A tyrosine on a short helix, next to a lysine and close to other aromatic side chains, marked the binding site on this poly [ADP-ribose] polymerase from Biomphalaria, whose sequence may represent a single domain. The binder was a 112-residue nanobody. All structures and changes in binding described here were predicted by computation, and none was measured.

Target sequence: MDLYNPQGHQNEQNLFHGTSPQPIPQINETGFNRSYCGVNGTVYGKGVYFAVNASYSEKYAVPDEQGNKYMYRVKALTGEFIETNQETKYLPKKTGSNRPYDSGGNSNRGIYVIFHDAQVYPEYLITF

Starting nanobody: EVQLVESGGGLVQAGGSLRLSCVASGITIKNLFMAWYRQPPGNERDWVATIDDDDITYADSVKGRFTVSRDNAKNTLYLQMNSLEPEDTATYYCWDVMLDIWGQGTLVTVSS

Predicted structure:
Amino acid sequence: MDLYNPQGHQNEQNLFHGTSPQPIPQINETGFNRSYCGVNGTVYGKGVYFAVNASYSEKYAVPDEQGNKYMYRVKALTGEFIETNQETKYLPKKTGSNRPYDSGGNSNRGIYVIFHDAQVYPEYLITF
Amino acid sequence: EVQLVESGGGLVQAGGSLRLSCVASGITIKNLFMAWYRQPPGNERDWVATIDDDDITYADSVKGRFTVSRDNAKNTLYLQMNSLEPEDTATYYCWDVMLDIWGQGTLVTVSS
């Protein structure tokens, strides 16, 4: 919505998630809302982690028995981004608002943390 | 099939040292974004240290006492813990950040 992006902030990005084969059926069925989200990791916040660069995510693509590797390319509604760290459990509220920031992570490393299931759509499963 | 297995925990006197190991199987840990966490009895898991490639950061409470290293030939992440204090008593976990995979943990008890 142009009304909610007055300065041309990126509302949608292509991000990557290299994966082992085991969670793929669940991710295809229900999205990223149920894989490992219950574990209390907080390096950049309690959410699902994605990379801007496919080459970064490639390191995490674990081969199956046939040697095939898998990577998701997702559409992510990143909206207004804020740098986060290990002290950040939840996204802070925007200045002068009751609405939190839309995504967190580390821009220098090209890492996004997404906190809501509806923000990420697994558009492609890439086999390589 | 990806597994992380921590070992090296035990009972140690205050001021002592321990070296924890996290052995990975099913994935090569070279250059991966990994972390050490600890869970004190009855508490939530607390961040201890992070490594991404060779970029290492530490929690203030352990800085100068704990050292993270990675042995790619053994596919093992290490946590060297020196000058241990009773407050360091916890179950220590290693974590693959991007895949969100945890080990089962290794208990460290520091007696006064």

Numbering runs sequentially along each chain, without an antibody scheme. In the starting model, the nanobody's CDR1 and CDR3 met at that tyrosine, target Tyr60, while acidic CDR2 residues faced target Lys59 and Arg109. All substitutions were in the nanobody. Each design was built on and compared with the baseline, the best sequence up to that point.

## Design 1

D96G in CDR3 was predicted to be damaging. Asp96 had rested against target Tyr60, whereas glycine made no lasting contact, and nanobody Asp52 also lost hold of target Tyr56. Removing the side chain may have loosened the loop, a cost that new contacts elsewhere did not offset.

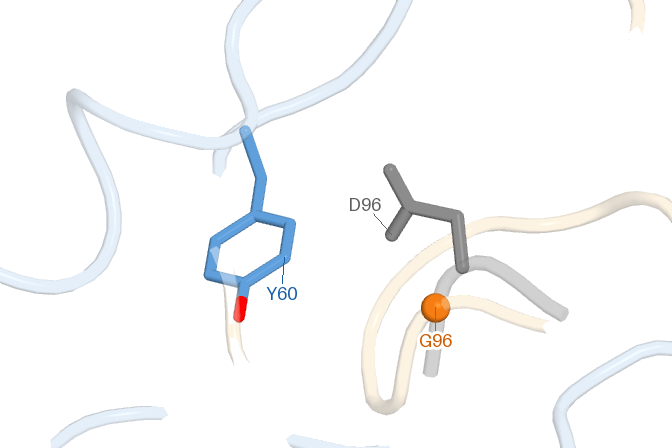
D96G beside target Tyr60, with the old side chain gray, the new one orange and target residues blue, as in all close-ups. Dashes in these pictures mark polar contacts in a single prediction; the description keeps to bonds found in a majority of the models.

## Design 2

With I27V and L32D in CDR1 and D100S in CDR3, predicted binding was reduced. Val27 kept target Val62 but no longer reached Tyr60, Asp32 formed a salt bridge with target Lys59, and Ser100 remained peripheral. Nanobody Phe33 also withdrew from target Val43 and Tyr44, so lost nonpolar contact may have outweighed the new charge pair.

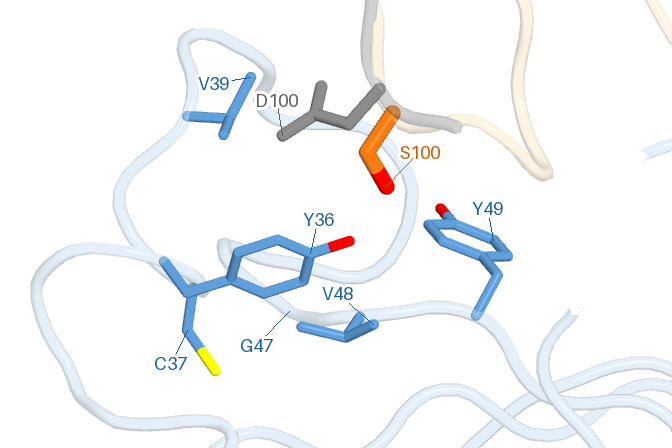
D100S with target Tyr36, Cys37, Val39, Val48 and Tyr49.

## Design 3

N31D, L32R and L99N together ranked worse. The complex could not be modelled reliably, leaving the new contacts unknown. Both replaced leucines, in CDR1 and CDR3, had lain against target Tyr60, and polar side chains may have covered its ring less well.

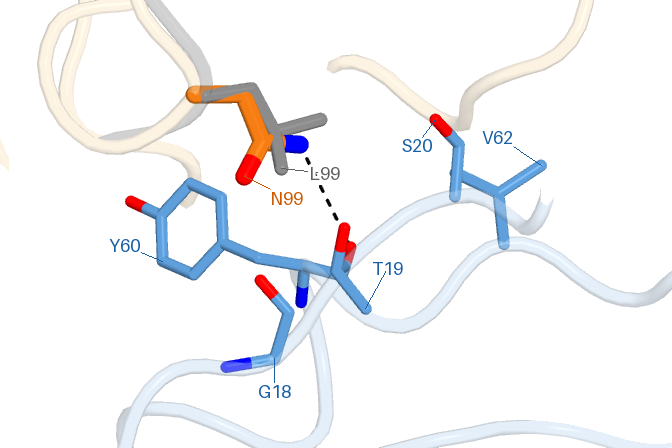
L99N with target Gly18, Thr19, Ser20, Tyr60 and Val62.

## Design 4

The pair L32V and L99V was expected to reduce affinity sharply. No dependable binding arrangement emerged. Valine is nonpolar but shorter than leucine and branched nearer the backbone, suggesting that shape mattered in at least one of these positions beside target Tyr60.

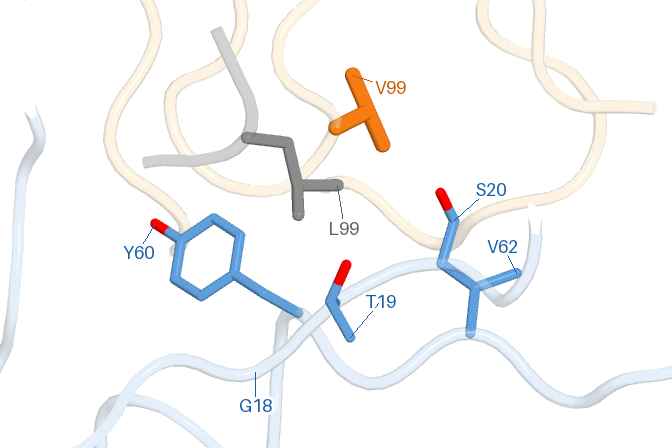
L99V, overlaid on the baseline pose, with target Thr19, Ser20, Tyr60 and Val62.

## Design 5

F33Y in CDR1 with T50I in CDR2 was predicted to be harmful. Tyr33 preserved the contacts of phenylalanine and added a hydrogen bond to target Tyr44, while Ile50 settled against target Val43. Nanobody Asp52 lost its packing with target Tyr56, but the contacts did not clearly explain the decline.

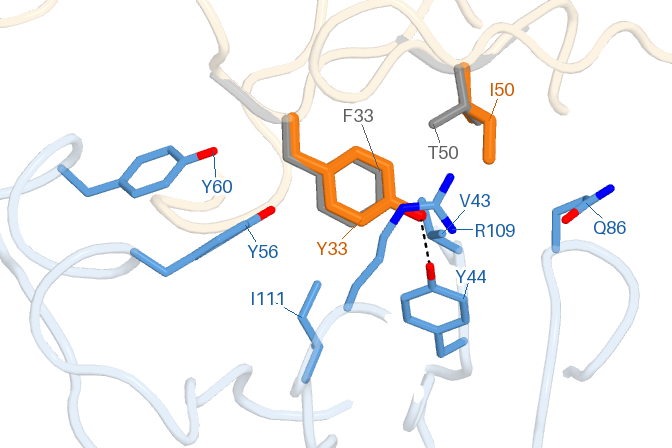
F33Y and T50I with target Val43, Tyr44, Tyr56, Tyr60 and Ile111.

## Design 6

Predicted binding fell steeply with A35R, L99D and D100E. The nanobody's placement became uncertain. Ala35 in CDR1 had only grazed target Val43, and Leu99 had touched target Thr19 and Tyr60, so charged groups at these largely nonpolar spots were a plausible cause.

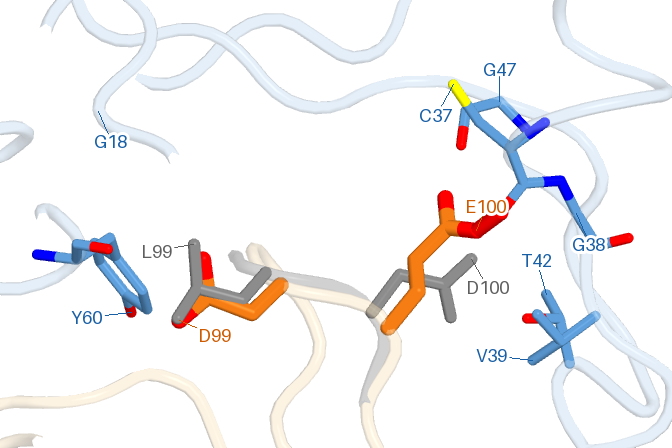
L99D and D100E with target Gly18, Cys37, Gly38, Val39 and Tyr60.

## Design 7

G26L, L99F and D100R ranked far worse. Again the model gave no trustworthy complex. Gly26 in CDR1 and Asp100 had scarcely reached the target, whereas Leu99 had met target Tyr60 directly. Added bulk or the reversed charge could have interfered.

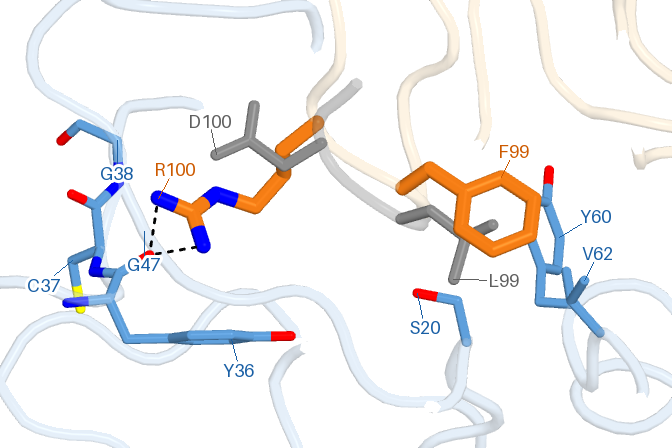
D100R and L99F with target Ser20, Tyr36, Cys37, Tyr60 and Val62.

## Design 8

N31D alone was predicted to be tolerated, with essentially no change. Both asparagine and aspartate hydrogen-bonded to target Lys59 through their own backbone, which probably made the side chain unimportant. This pointed to the leucine substitutions as the likelier trouble in design 3. The starting sequence remained the baseline.

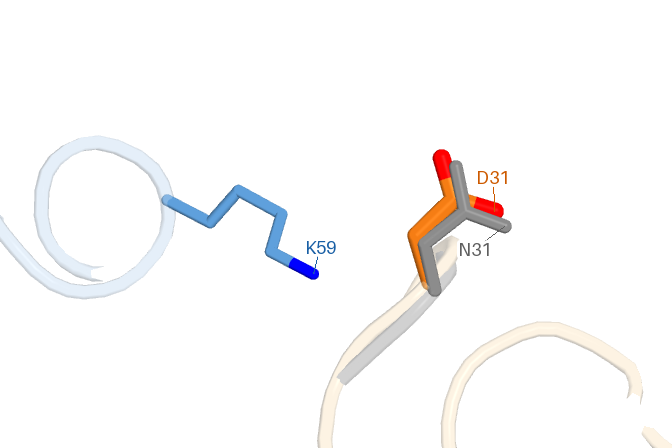
N31D beside target Lys59.

## Design 9

Combining L32E with D52W was predicted to be severely damaging. The resulting pose was too uncertain to interpret. Asp52 in CDR2 had supplied a hydrogen bond to target Tyr56 and a salt bridge to Arg109. Tryptophan could not reproduce that charge pairing, although losing Leu32 beside target Tyr60 may also have contributed.

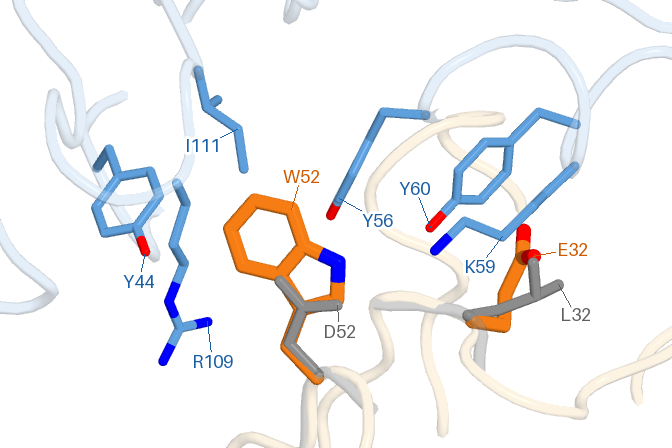
D52W and L32E, overlaid on the baseline pose, with target Tyr56, Lys59, Tyr60 and Arg109.

## Design 10

W95N in CDR3 was expected to enhance affinity. Tryptophan had leaned on target Gly41 and Val43, and asparagine made no persistent contact. However, nanobody Tyr37 now pressed against target Thr42, and nanobody Thr50 and Val97 against Val43. Removing the large ring apparently let its neighbours approach this target loop. W95N entered the baseline.

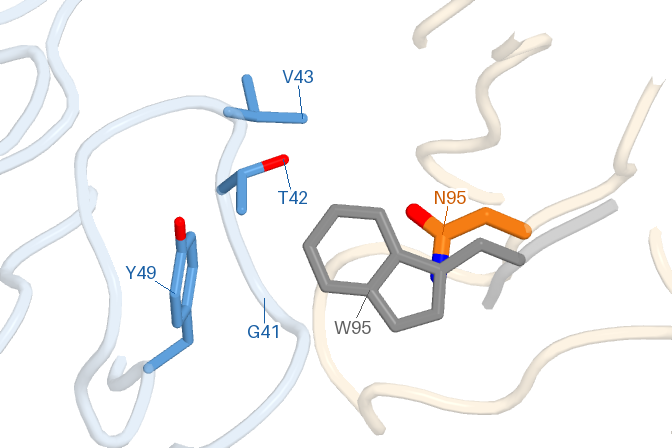
W95N with target Gly41, Thr42, Val43 and Tyr49.

## Design 11

Predicted binding improved with G26R, I27D and D52E. Arg26 reached target Val62 and hydrogen-bonded to the backbone of Lys59, which its long side chain was suited to do. Position 27 exchanged target Val62 for Pro63, and Glu52 preserved the interactions with target Tyr56 and Arg109. Nanobody Asn95 also gained a hydrogen bond to target Thr42. All three substitutions were carried forward, their separate contributions unresolved.

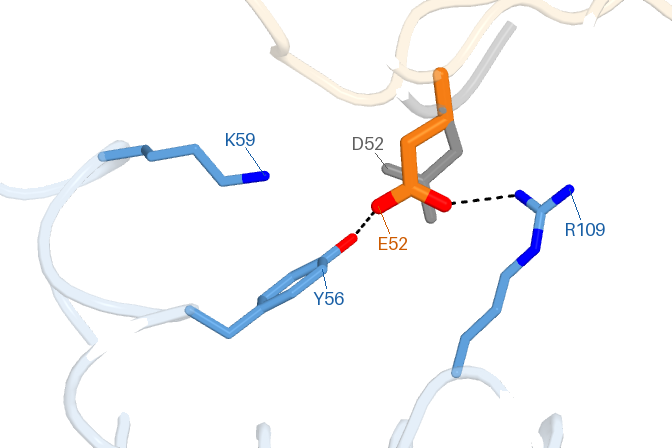
D52E with target Tyr56, Lys59 and Arg109.

## Design 12

L32I, F33I and D55E ranked worse than the updated baseline. Ile32 and, in CDR2, Glu55 retained their predecessors' contacts. Ile33 kept the backbone hydrogen bond to target Tyr60 but gave up Val43, Tyr44 and Ile111 without a replacement. Nanobody Asp96 and Met98 also lost contact with target Tyr60 and Phe50, respectively, hinting that the branched isoleucines had disturbed the neighbouring CDR3.

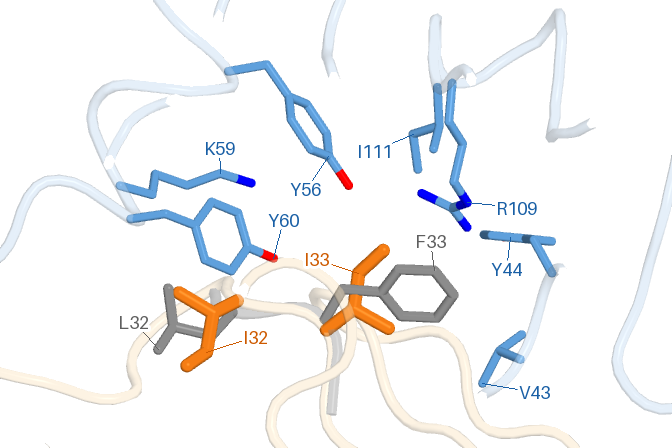
F33I and L32I with target Val43, Tyr44, Lys59, Tyr60 and Ile111.

## Design 13

F33L with D100N was predicted to be advantageous. Like isoleucine, Leu33 kept the backbone bond to target Tyr60 and relinquished the ring's contacts, but it also lay against target Arg109. Nanobody Glu52 gained a salt bridge to target Lys59, and the hydrogen bond from position 100 moved from the backbone of target Gly38 to that of Cys37. An aromatic residue at position 33 was thus dispensable in this setting, though either substitution could have driven the gain. Both joined the baseline.

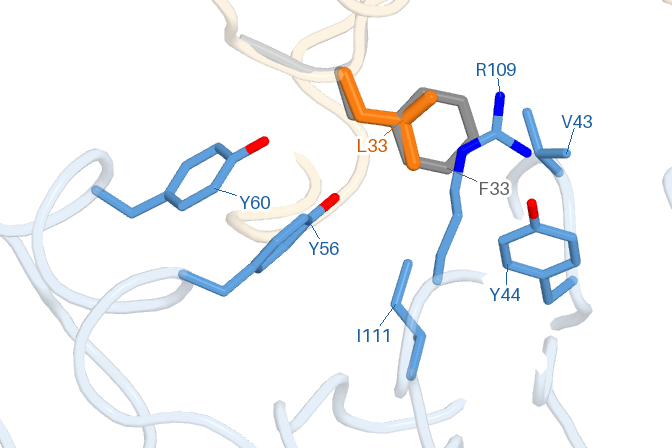
F33L with target Val43, Tyr44, Tyr60, Arg109 and Ile111.

## Design 14

E52D and L99N were expected to reduce affinity greatly. Asp52 kept the salt bridges but lost target Tyr56, and Asn99 only brushed target Tyr60. Nanobody Arg26 and Asp27 lost their contacts as well. Because aspartate had reached Tyr56 in the starting design, the loss of Leu99 seemed the likelier cause.

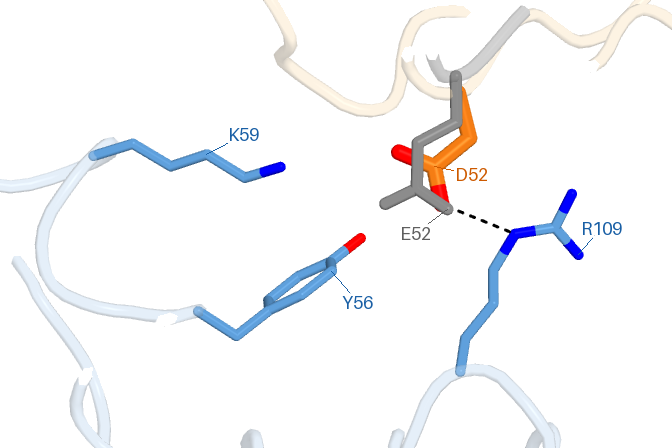
E52D with target Tyr56, Lys59 and Arg109.

## Design 15

The set R26G, N31D and M98F ranked far worse. Gly26 surrendered the hydrogen bond to target Lys59 and most contact with Val62, while Asp31 kept its backbone bond. Phe98 occupied methionine's aromatic pocket, gaining target His17 and Ala51 but losing Ile111. The missing arginine, a rigid ring replacing a flexible chain, or both may have been responsible.

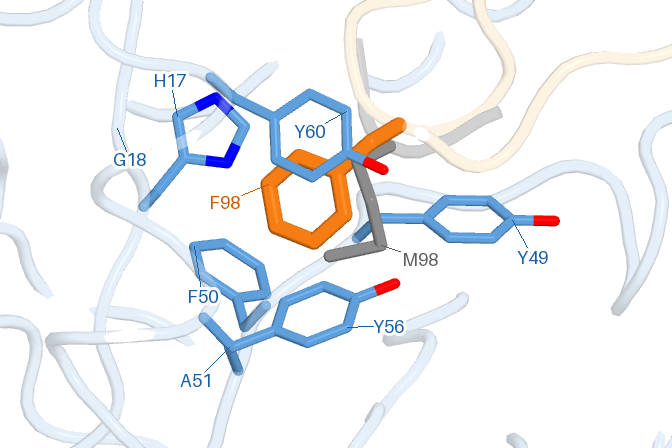
M98F with target His17, Tyr49, Phe50, Ala51, Tyr56 and Tyr60.

## Design 16

L32Q with N95D was predicted to be very harmful. Gln32 stayed against target Tyr60 and bonded to the backbone of Lys59, while nanobody Arg26 switched from that backbone to target Pro63. Asp95 lost the hydrogen bond to target Thr42. Competition for Lys59, or an unpaired charge near Thr42, may have been costly.

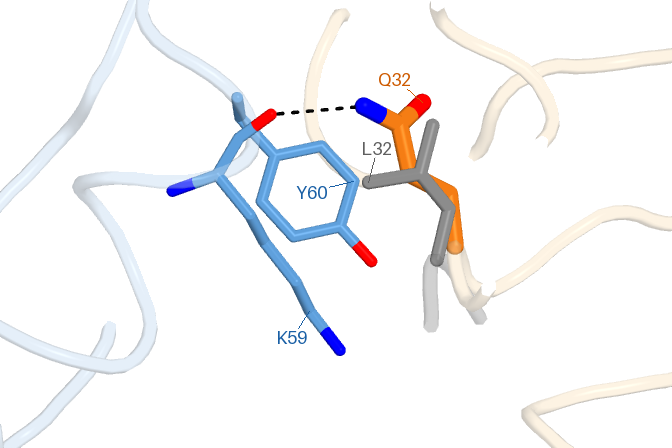
L32Q with target Lys59 and Tyr60.

## The resulting nanobody and its target

Design 13 was the best overall, carrying G26R, I27D, F33L, D52E, W95N and D100N. It ranked far better than the start, and its interface was predicted with confidence.

Final nanobody: EVQLVESGGGLVQAGGSLRLSCVASRDTIKNLLMAWYRQPPGNERDWVATIEDDDITYADSVKGRFTVSRDNAKNTLYLQMNSLEPEDTATYYCNDVMLNIWGQGTLVTVSS

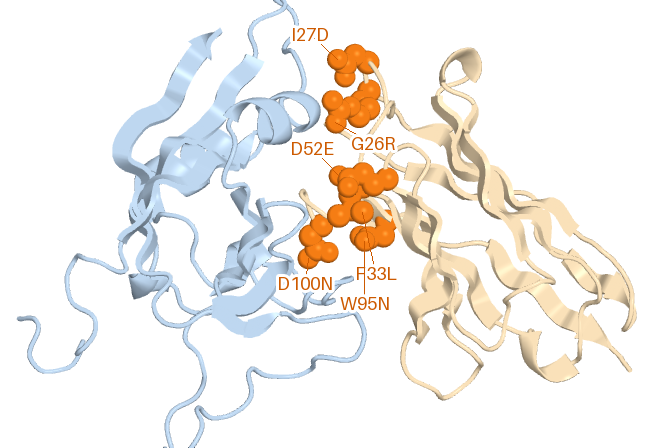
The whole final complex, with the target pale blue, the nanobody pale orange and side chains differing from the start as orange spheres.

The predictions favored a nonpolar core around target Tyr60, made of nanobody Leu32, Leu99 and Met98, with the methionine also contacting target Tyr49, Phe50, Tyr56 and Ile111. Every design replacing either leucine ranked worse, although neither was changed alone. Asp96 and the backbone of position 33 completed the hold on Tyr60.

Around that core, the predictions favored acidic side chains at nanobody positions 52 and 55, facing target Arg109 and, for Glu52, Lys59 and Tyr56. They also favored a small, neutral polar residue at position 95 near target Thr42. Arg26, Asp27, Leu33 and Asn100 were supported only in combinations, and position 31 accepted asparagine or aspartate. The changes to avoid were glycine at 96, tryptophan or possibly aspartate at 95, and trading the core leucines for polar or differently shaped residues, even when a new hydrogen bond or salt bridge resulted.